The binder covers a patch of acylphosphatase from Pseudomonadota made up of a loop with an exposed phenylalanine, the charged helix that follows it, and nearby strand and loop residues. The binder is an 88-residue helical minibinder. All structures and binding effects described here come from computation, not from experiment.

Target sequence: MVTRCFKITLGKVQGVFFRDSTKRKAADFDVLGSAINLANGSVEVIAQGSESGVNELLKWLQVGPEMAVVERVDEVAISDDLEFNDFTIG

Starting binder: SEEEVKKMSKEERKKAVLEILKREAEDFKNGVKYLREEKGGVSEKELEEYADKVAKAGVKLAVEIYGEDMKEVTEEVFSKILKEIIKQ

Computed backbone of the complex, before any changes:
Amino acid sequence: MVTRCFKITLGKVQGVFFRDSTKRKAADFDVLGSAINLANGSVEVIAQGSESGVNELLKWLQVGPEMAVVERVDEVAISDDLEFNDFTIG
Amino acid sequence: SEEEVKKMSKEERKKAVLEILKREAEDFKNGVKYLREEKGGVSEKELEEYADKVAKAGVKLAVEIYGEDMKEVTEEVFSKILKEIIKQ
Repeated sequence: MVTRCFKITLGKVQGVFFRDSTKRKAADFDVLGSAINLANGSVEVIAQGSESGVNELLKWLQVGPEMAVVERVDEVAISDDLEFNDFTIG
Repeated sequence: SEEEVKKMSKEERKKAVLEILKREAEDFKNGVKYLREEKGGVSEKELEEYADKVAKAGVKLAVEIYGEDMKEVTEEVFSKILKEIIKQ
């Protein structure tokens, strides 16, 4: 069980369905957490699950859904005492 | 999950699709606002092309998740919403 946090920087005009697609992919890998729009137009993704499930989600986040233009994915620090029972969108 | 979707009625799947479309419509609205304000403007043609791409992506996603019978409701509802957003 690991908890990791990613900041996804999207291209300005092509990032559609990113949060909803992330939630759907997280379910495929049994990953809980959140996908939240940030004020600067990037997306914060918190992923909690098995190491392999979180790694699979991270691989997908490099590309995103078809219409997304993912410019970069940065891992940022997060507390390991967070617990999730669902994957939420904010 | 695919298993959870198989248990859903058509009306439940339609509701789930509409929730996704409503959320994405809000993101699209913010994208249009950004293009108009931060980029120094955007042509009406460019906005229509953006809306068409988002509409097609929405149909593809709704069909992939909730089934082929979601295609028509998604096309009708989403395209109309997106066109209203760019007309303001």

At the start, binder helices 2, 3 and 4 gather around target F17, with polar contacts to target R19, D20 and N37 alongside. Mutations always refer to the binder. Each mutant is built on and compared with the current lead, initially the starting design.

Y66->I replaces a helix 3 tyrosine that has no stable contact with the target. Predicted affinity is about the same. The isoleucine finds no partner either, and although neighboring binder I65 loses target R24, the position seems peripheral. The mutation is not kept.

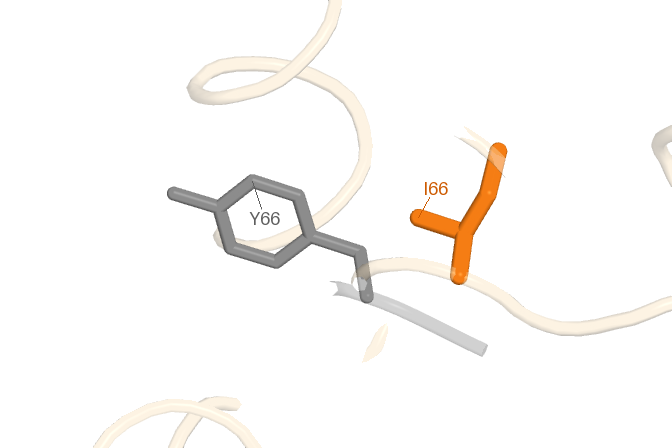
Y66->I, with the old binder overlaid on the new pose and no target residue near enough to draw; close-ups show the old side chain in gray, the new in orange and target residues in blue. The close-ups each come from a single predicted structure, whose polar contacts are dashed; a bond that most other predictions lack is treated as absent in the text.

L35->M + Y50->W changes a helix 2 leucine without a lasting contact and a helix 3 tyrosine resting on target V13. The pair leaves predicted affinity essentially unchanged. M35 stays clear, while W50 lies against target Q14 and hydrogen-bonds to its backbone, perhaps just trading one contact for another. Neither is retained.

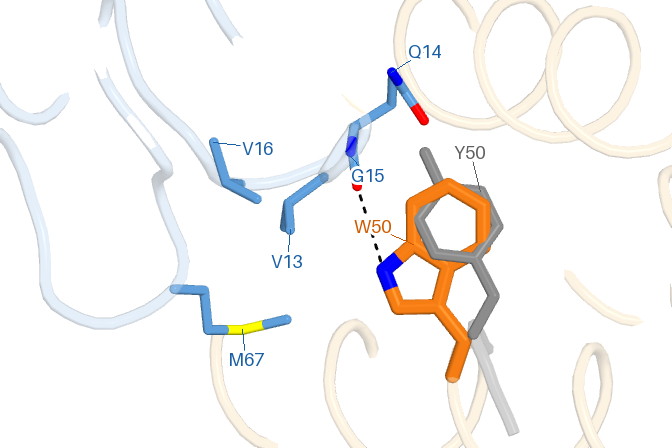
Y50->W with target V13, Q14, G15, V16 and M67.

K60->D reverses the charge of a helix 3 lysine that only grazes target E66. Predicted affinity holds level, and the lead stays. The aspartate makes no persistent contact, suggesting that the lysine's attraction to E66 matters little here.

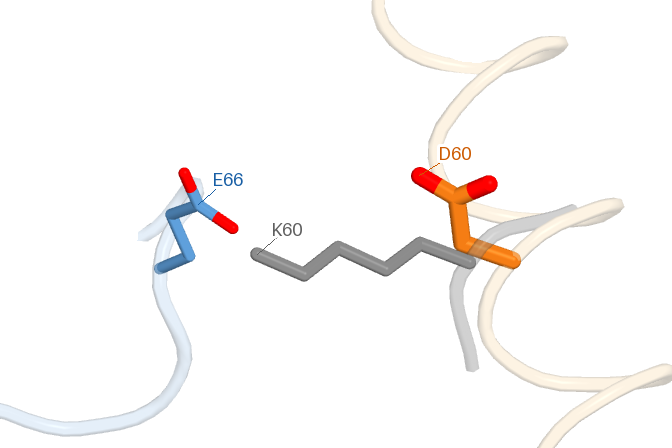
K60->D beside target E66.

R23->E + F78->Y alters a helix 2 arginine, which forms a salt bridge with target D20 and leans on R19 and I89, and a helix 4 phenylalanine touching target F17. Predicted affinity is lower, and the mutant is dropped. It has no reliable placement on the target. A carboxylate facing D20 or a hydroxyl buried near F17 could each be responsible.

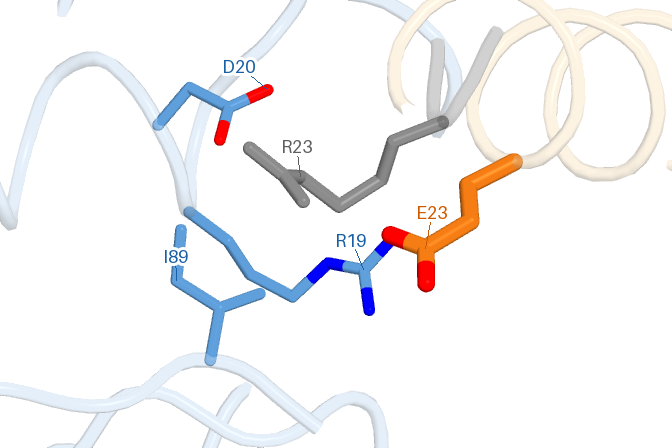
R23->E with target R19, D20 and I89.

R23->H + E24->L changes the same arginine and its neighbor, a glutamate that touches target F17 and hydrogen-bonds to its backbone while sitting near the like charge of target D20. There is no clear shift in predicted affinity. H23 keeps target I89 and makes a backbone hydrogen bond to R19, L24 keeps only nonpolar contact with F17, and binder E26 gains a salt bridge to R19. Relief from repulsion may offset the lost polar bonds. The lead is unchanged.

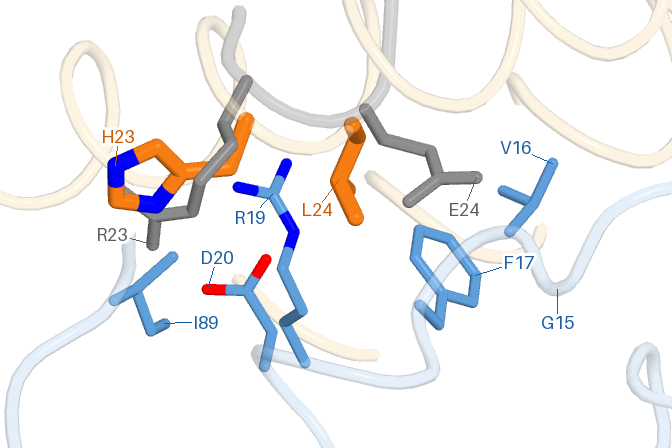
R23->H + E24->L with target G15, V16, F17, R19, D20 and I89.

L35->M now appears alone, again replacing a leucine with no regular partner. Predicted affinity stays where it was. The methionine brushes target V13, apparently too lightly to matter, and is not carried forward.

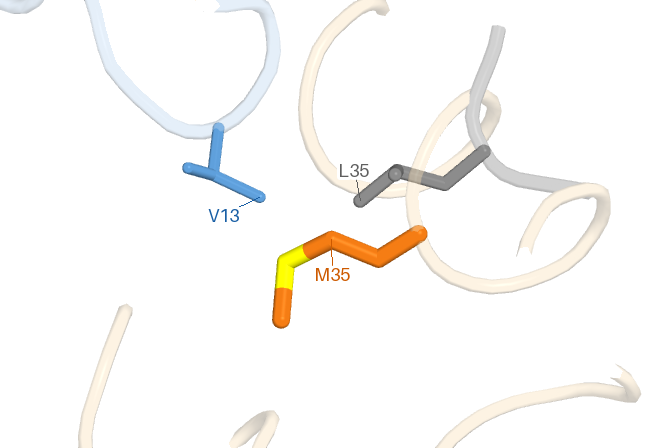
L35->M near target V13.

Y50->L + I65->V shrinks two helix 3 residues, which contact target V13 and R24 respectively. The result is a similar predicted affinity, so neither is kept. L50 hardly reaches V13 and V65 still meets R24, which suggests that neither position needs its full bulk.

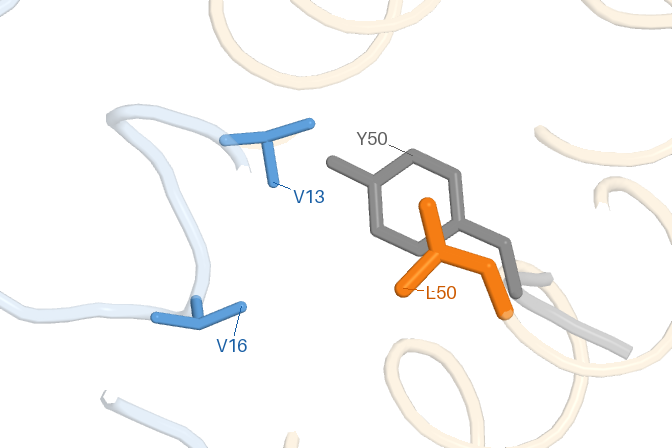
Y50->L with target V13 and V16.

R23->L + L61->K removes the arginine paired with target D20 and a helix 3 leucine lying against target F17. This mutant has lower predicted affinity and is discarded. Its position on the target is uncertain. Since histidine was tolerated at 23, a charge beside the F17 ring is a plausible cause, though the mutations are not separated.

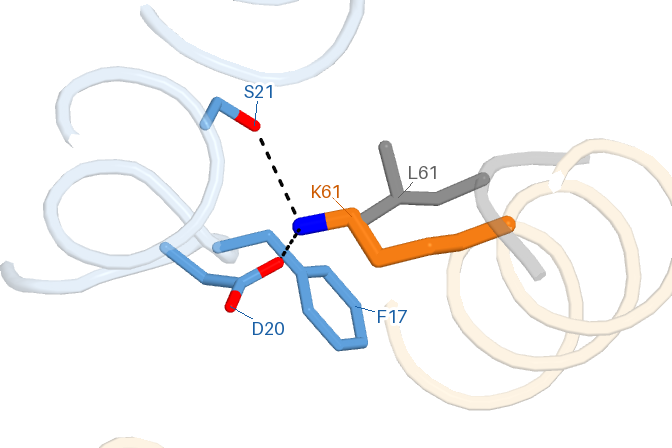
L61->K with target F17, D20 and S21.

Y50->V + K60->E replaces the tyrosine on target V13 and the lysine at the edge of target E66. Predicted affinity comes out lower, with no dependable pose, and the lead stands. Leucine at 50 and aspartate at 60 were tolerated, so the cause is unclear. Valine favors helices less, and glutamate could reach closer to E66.

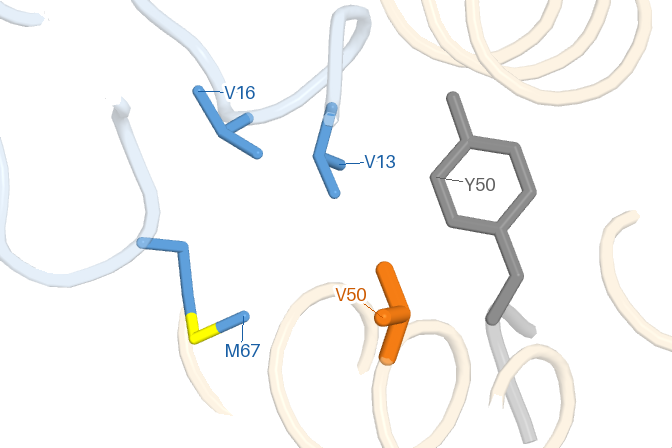
Y50->V with target V13, V16 and M67.

E24->Q + D27->Q neutralizes two helix 2 acids. E24 bonds to the backbone of target F17, while D27 forms a salt bridge with target R19 and a hydrogen bond with N37. Lower predicted affinity rules the pair out. No binding mode is firmly established, but glutamine cannot make a salt bridge, so the loss of D27 is a reasonable suspect.

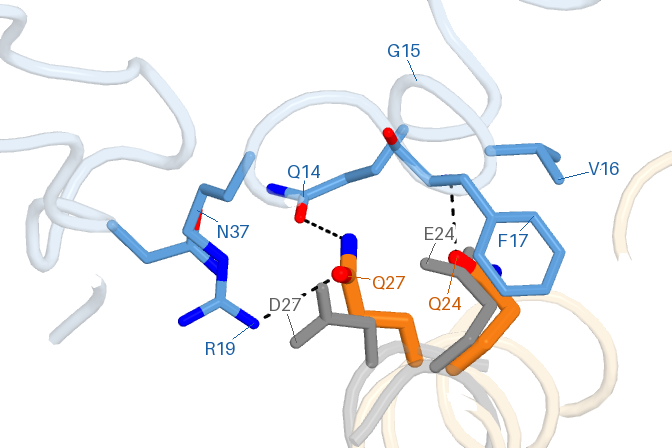
E24->Q + D27->Q with target Q14, G15, V16, F17, R19 and N37.

E24->N alone replaces the glutamate that sits against target F17 and close to D20. Predicted affinity is much higher, and this becomes the current lead. N24 hydrogen-bonds to the backbone of target G15, V16 and F17 and nestles against G15 and F17. The short, neutral amide probably fits the loop backbone better while removing repulsion from D20.

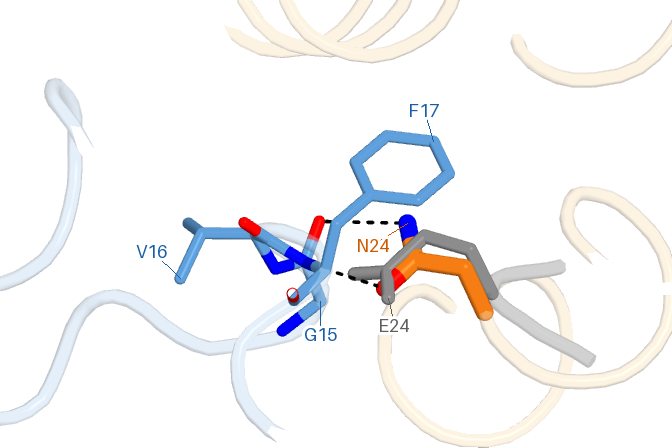
E24->N with target G15, V16 and F17.

G31->A + F78->L changes a helix 2 glycine that skims target Q14 and a phenylalanine that, in the current lead, no longer holds a contact. Predicted affinity is higher, and both join the lead. A31 meets target V13 and Q14, and L78 reaches F17. Alanine may fill a small gap and steady the helix, and leucine may fit better beside the ring, but their shares are unknown.

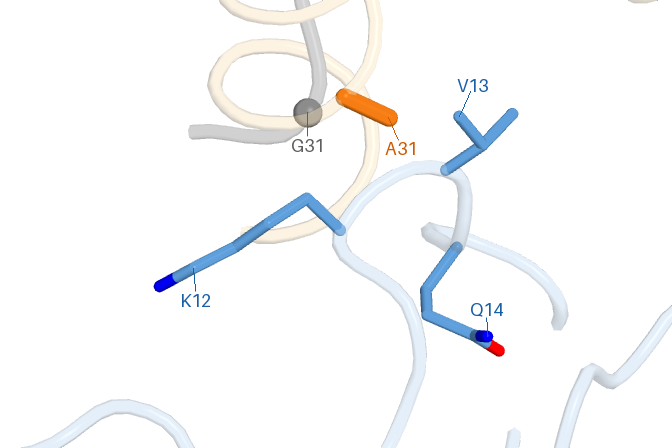
G31->A with target K12, V13 and Q14.

I20->L + N24->E changes a helix 2 isoleucine touching target F17 and D20, and reverts the asparagine bonded to the target loop. The mutant's predicted affinity is far lower, and it is set aside. E24 loses the bonds to G15 and V16 and again sits near target D20, while binder L20, L21 and L78 lack contact with F17. The reversion probably explains much of this, though L20 may contribute.

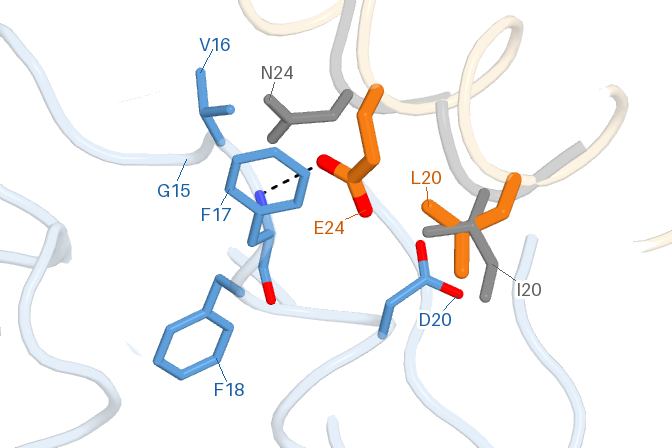
I20->L + N24->E with target G15, V16, F17, F18 and D20.

N24->V changes only the asparagine that bonds to target G15, V16 and F17. Predicted affinity is again much lower, so N24 stays. Valine touches F17 but its side chain cannot hydrogen-bond, and binder I20 and L21 lose F17. Removing the negative charge thus appears insufficient without a suitable polar group.

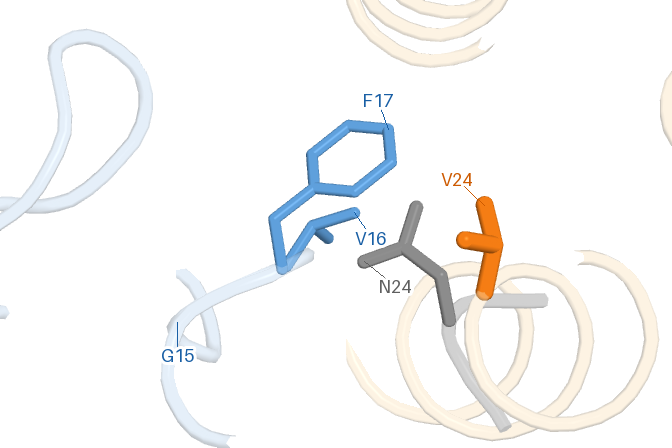
N24->V with target G15, V16 and F17.

D27->Y + L61->Q replaces the aspartate that holds target R19 and N37 and the leucine now touching target F17, D20 and R24. Much lower predicted affinity follows, and neither is kept. The complex cannot be modelled with confidence. Losing the salt bridge, crowding by tyrosine, or polarity beside F17 could each do the damage.

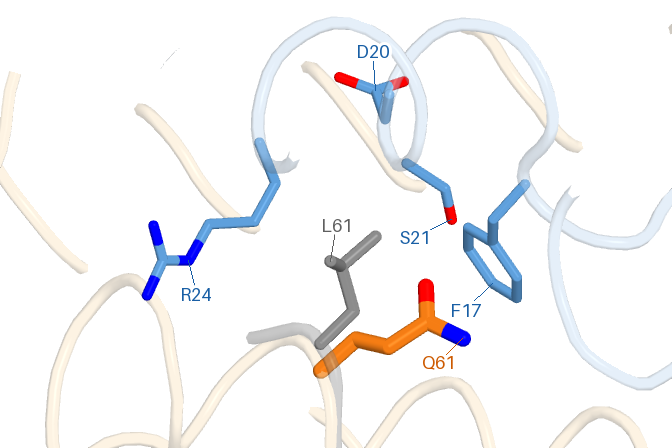
L61->Q, with the mutant overlaid on the earlier design's pose, beside target F17, D20, S21 and R24.

A57->S adds a hydroxyl to a helix 3 alanine in faint contact with target F17. Predicted affinity is effectively unchanged. The serine only brushes target E66 and M67, seemingly adding nothing useful, and the lead keeps alanine.

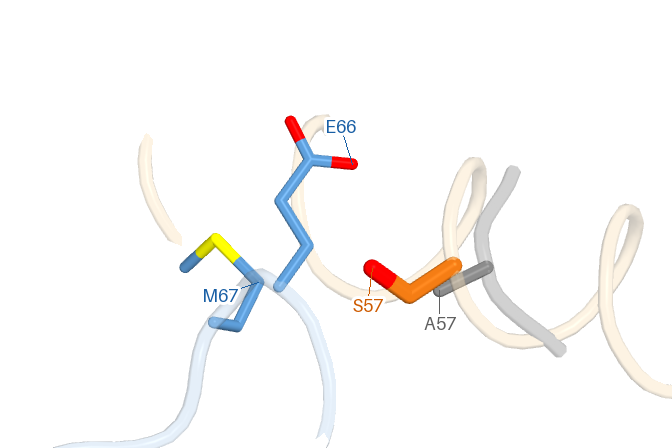
A57->S with target E66 and M67.

V54->F enlarges a helix 3 valine resting on target M67. Predicted affinity matches that of the current lead, which stays. F54 lies against target G15 and F17, while binder N24 gives up its bonds to G15 and V16 and gains one to D20. The gains and losses may cancel.

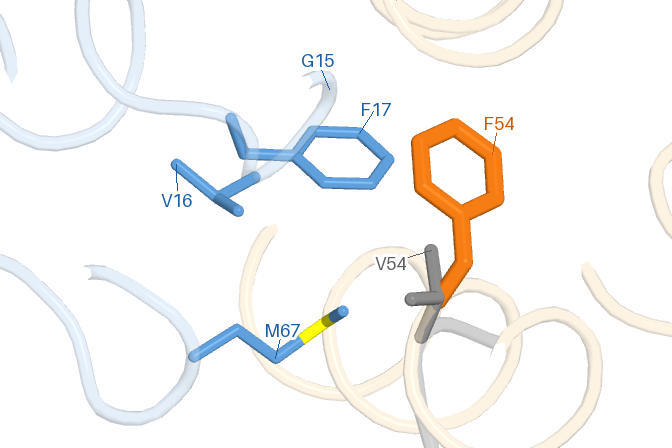
V54->F with target G15, V16, F17 and M67.

Y50->D + E64->Y changes two helix 3 residues. Y50 now touches target V13 and M67 and bonds to the Q14 backbone, while E64 scarcely reaches target R24. The pair gives higher predicted affinity and becomes the lead. D50 retains only V13, and Y64 both lies along R24 and hydrogen-bonds to it. An aromatic ring suits arginine's flat guanidinium group, making Y64 the likelier contributor, though it is never tried alone. Binder N24 again exchanges G15 and V16 for D20, so those particular backbone bonds seem dispensable.

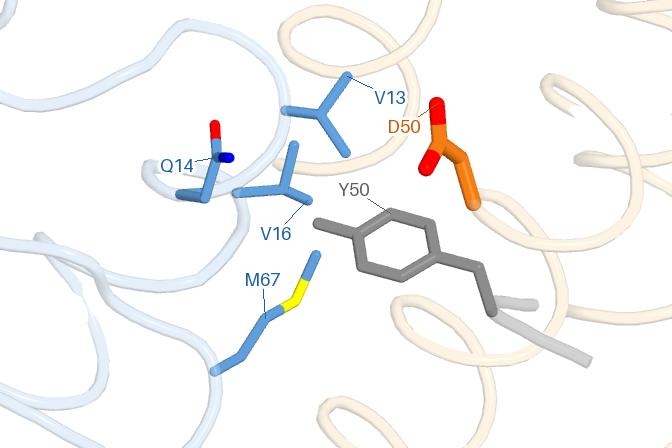
Y50->D with target V13, Q14, V16 and M67.

This last lead is the best overall, carrying E24->N + G31->A + Y50->D + E64->Y + F78->L. Its modelled interface is confident, and its predicted affinity is much higher than at the start.

Final binder: SEEEVKKMSKEERKKAVLEILKRNAEDFKNAVKYLREEKGGVSEKELEEDADKVAKAGVKLAVYIYGEDMKEVTEEVLSKILKEIIKQ

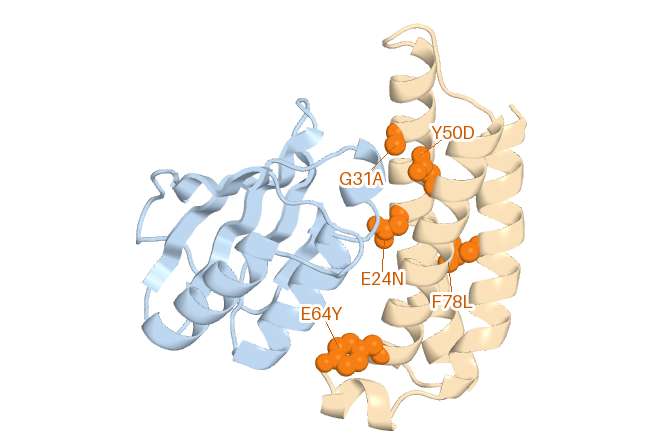
The final complex, with the target in pale blue, the binder in pale orange and side chains that differ from the start as orange spheres.

For this target, the predictions favor a nonpolar cradle around F17, built from binder I20, L21, V54, L61 and L78. The clearest preference is asparagine at binder position 24, a short, neutral side chain that bonds to the F17 backbone and to either the neighboring loop or target D20. Around that center, the favored design has binder D27 facing target R19 and N37, binder R23 pairing with target D20, a small alanine at 31 against target K12 and V13, and tyrosine at 64 on target R24. These preferences rest on paired mutations and are less certain. Binder positions 35, 57 and 66 tolerate the substitutions tried, and 50 accepts several kinds of side chain.

The predictions argue against glutamate or valine at 24. More tentatively, they disfavor an acid at 23, replacing D27, polar side chains at 61 or 78 beside target F17, and valine at 50 combined with glutamate at 60.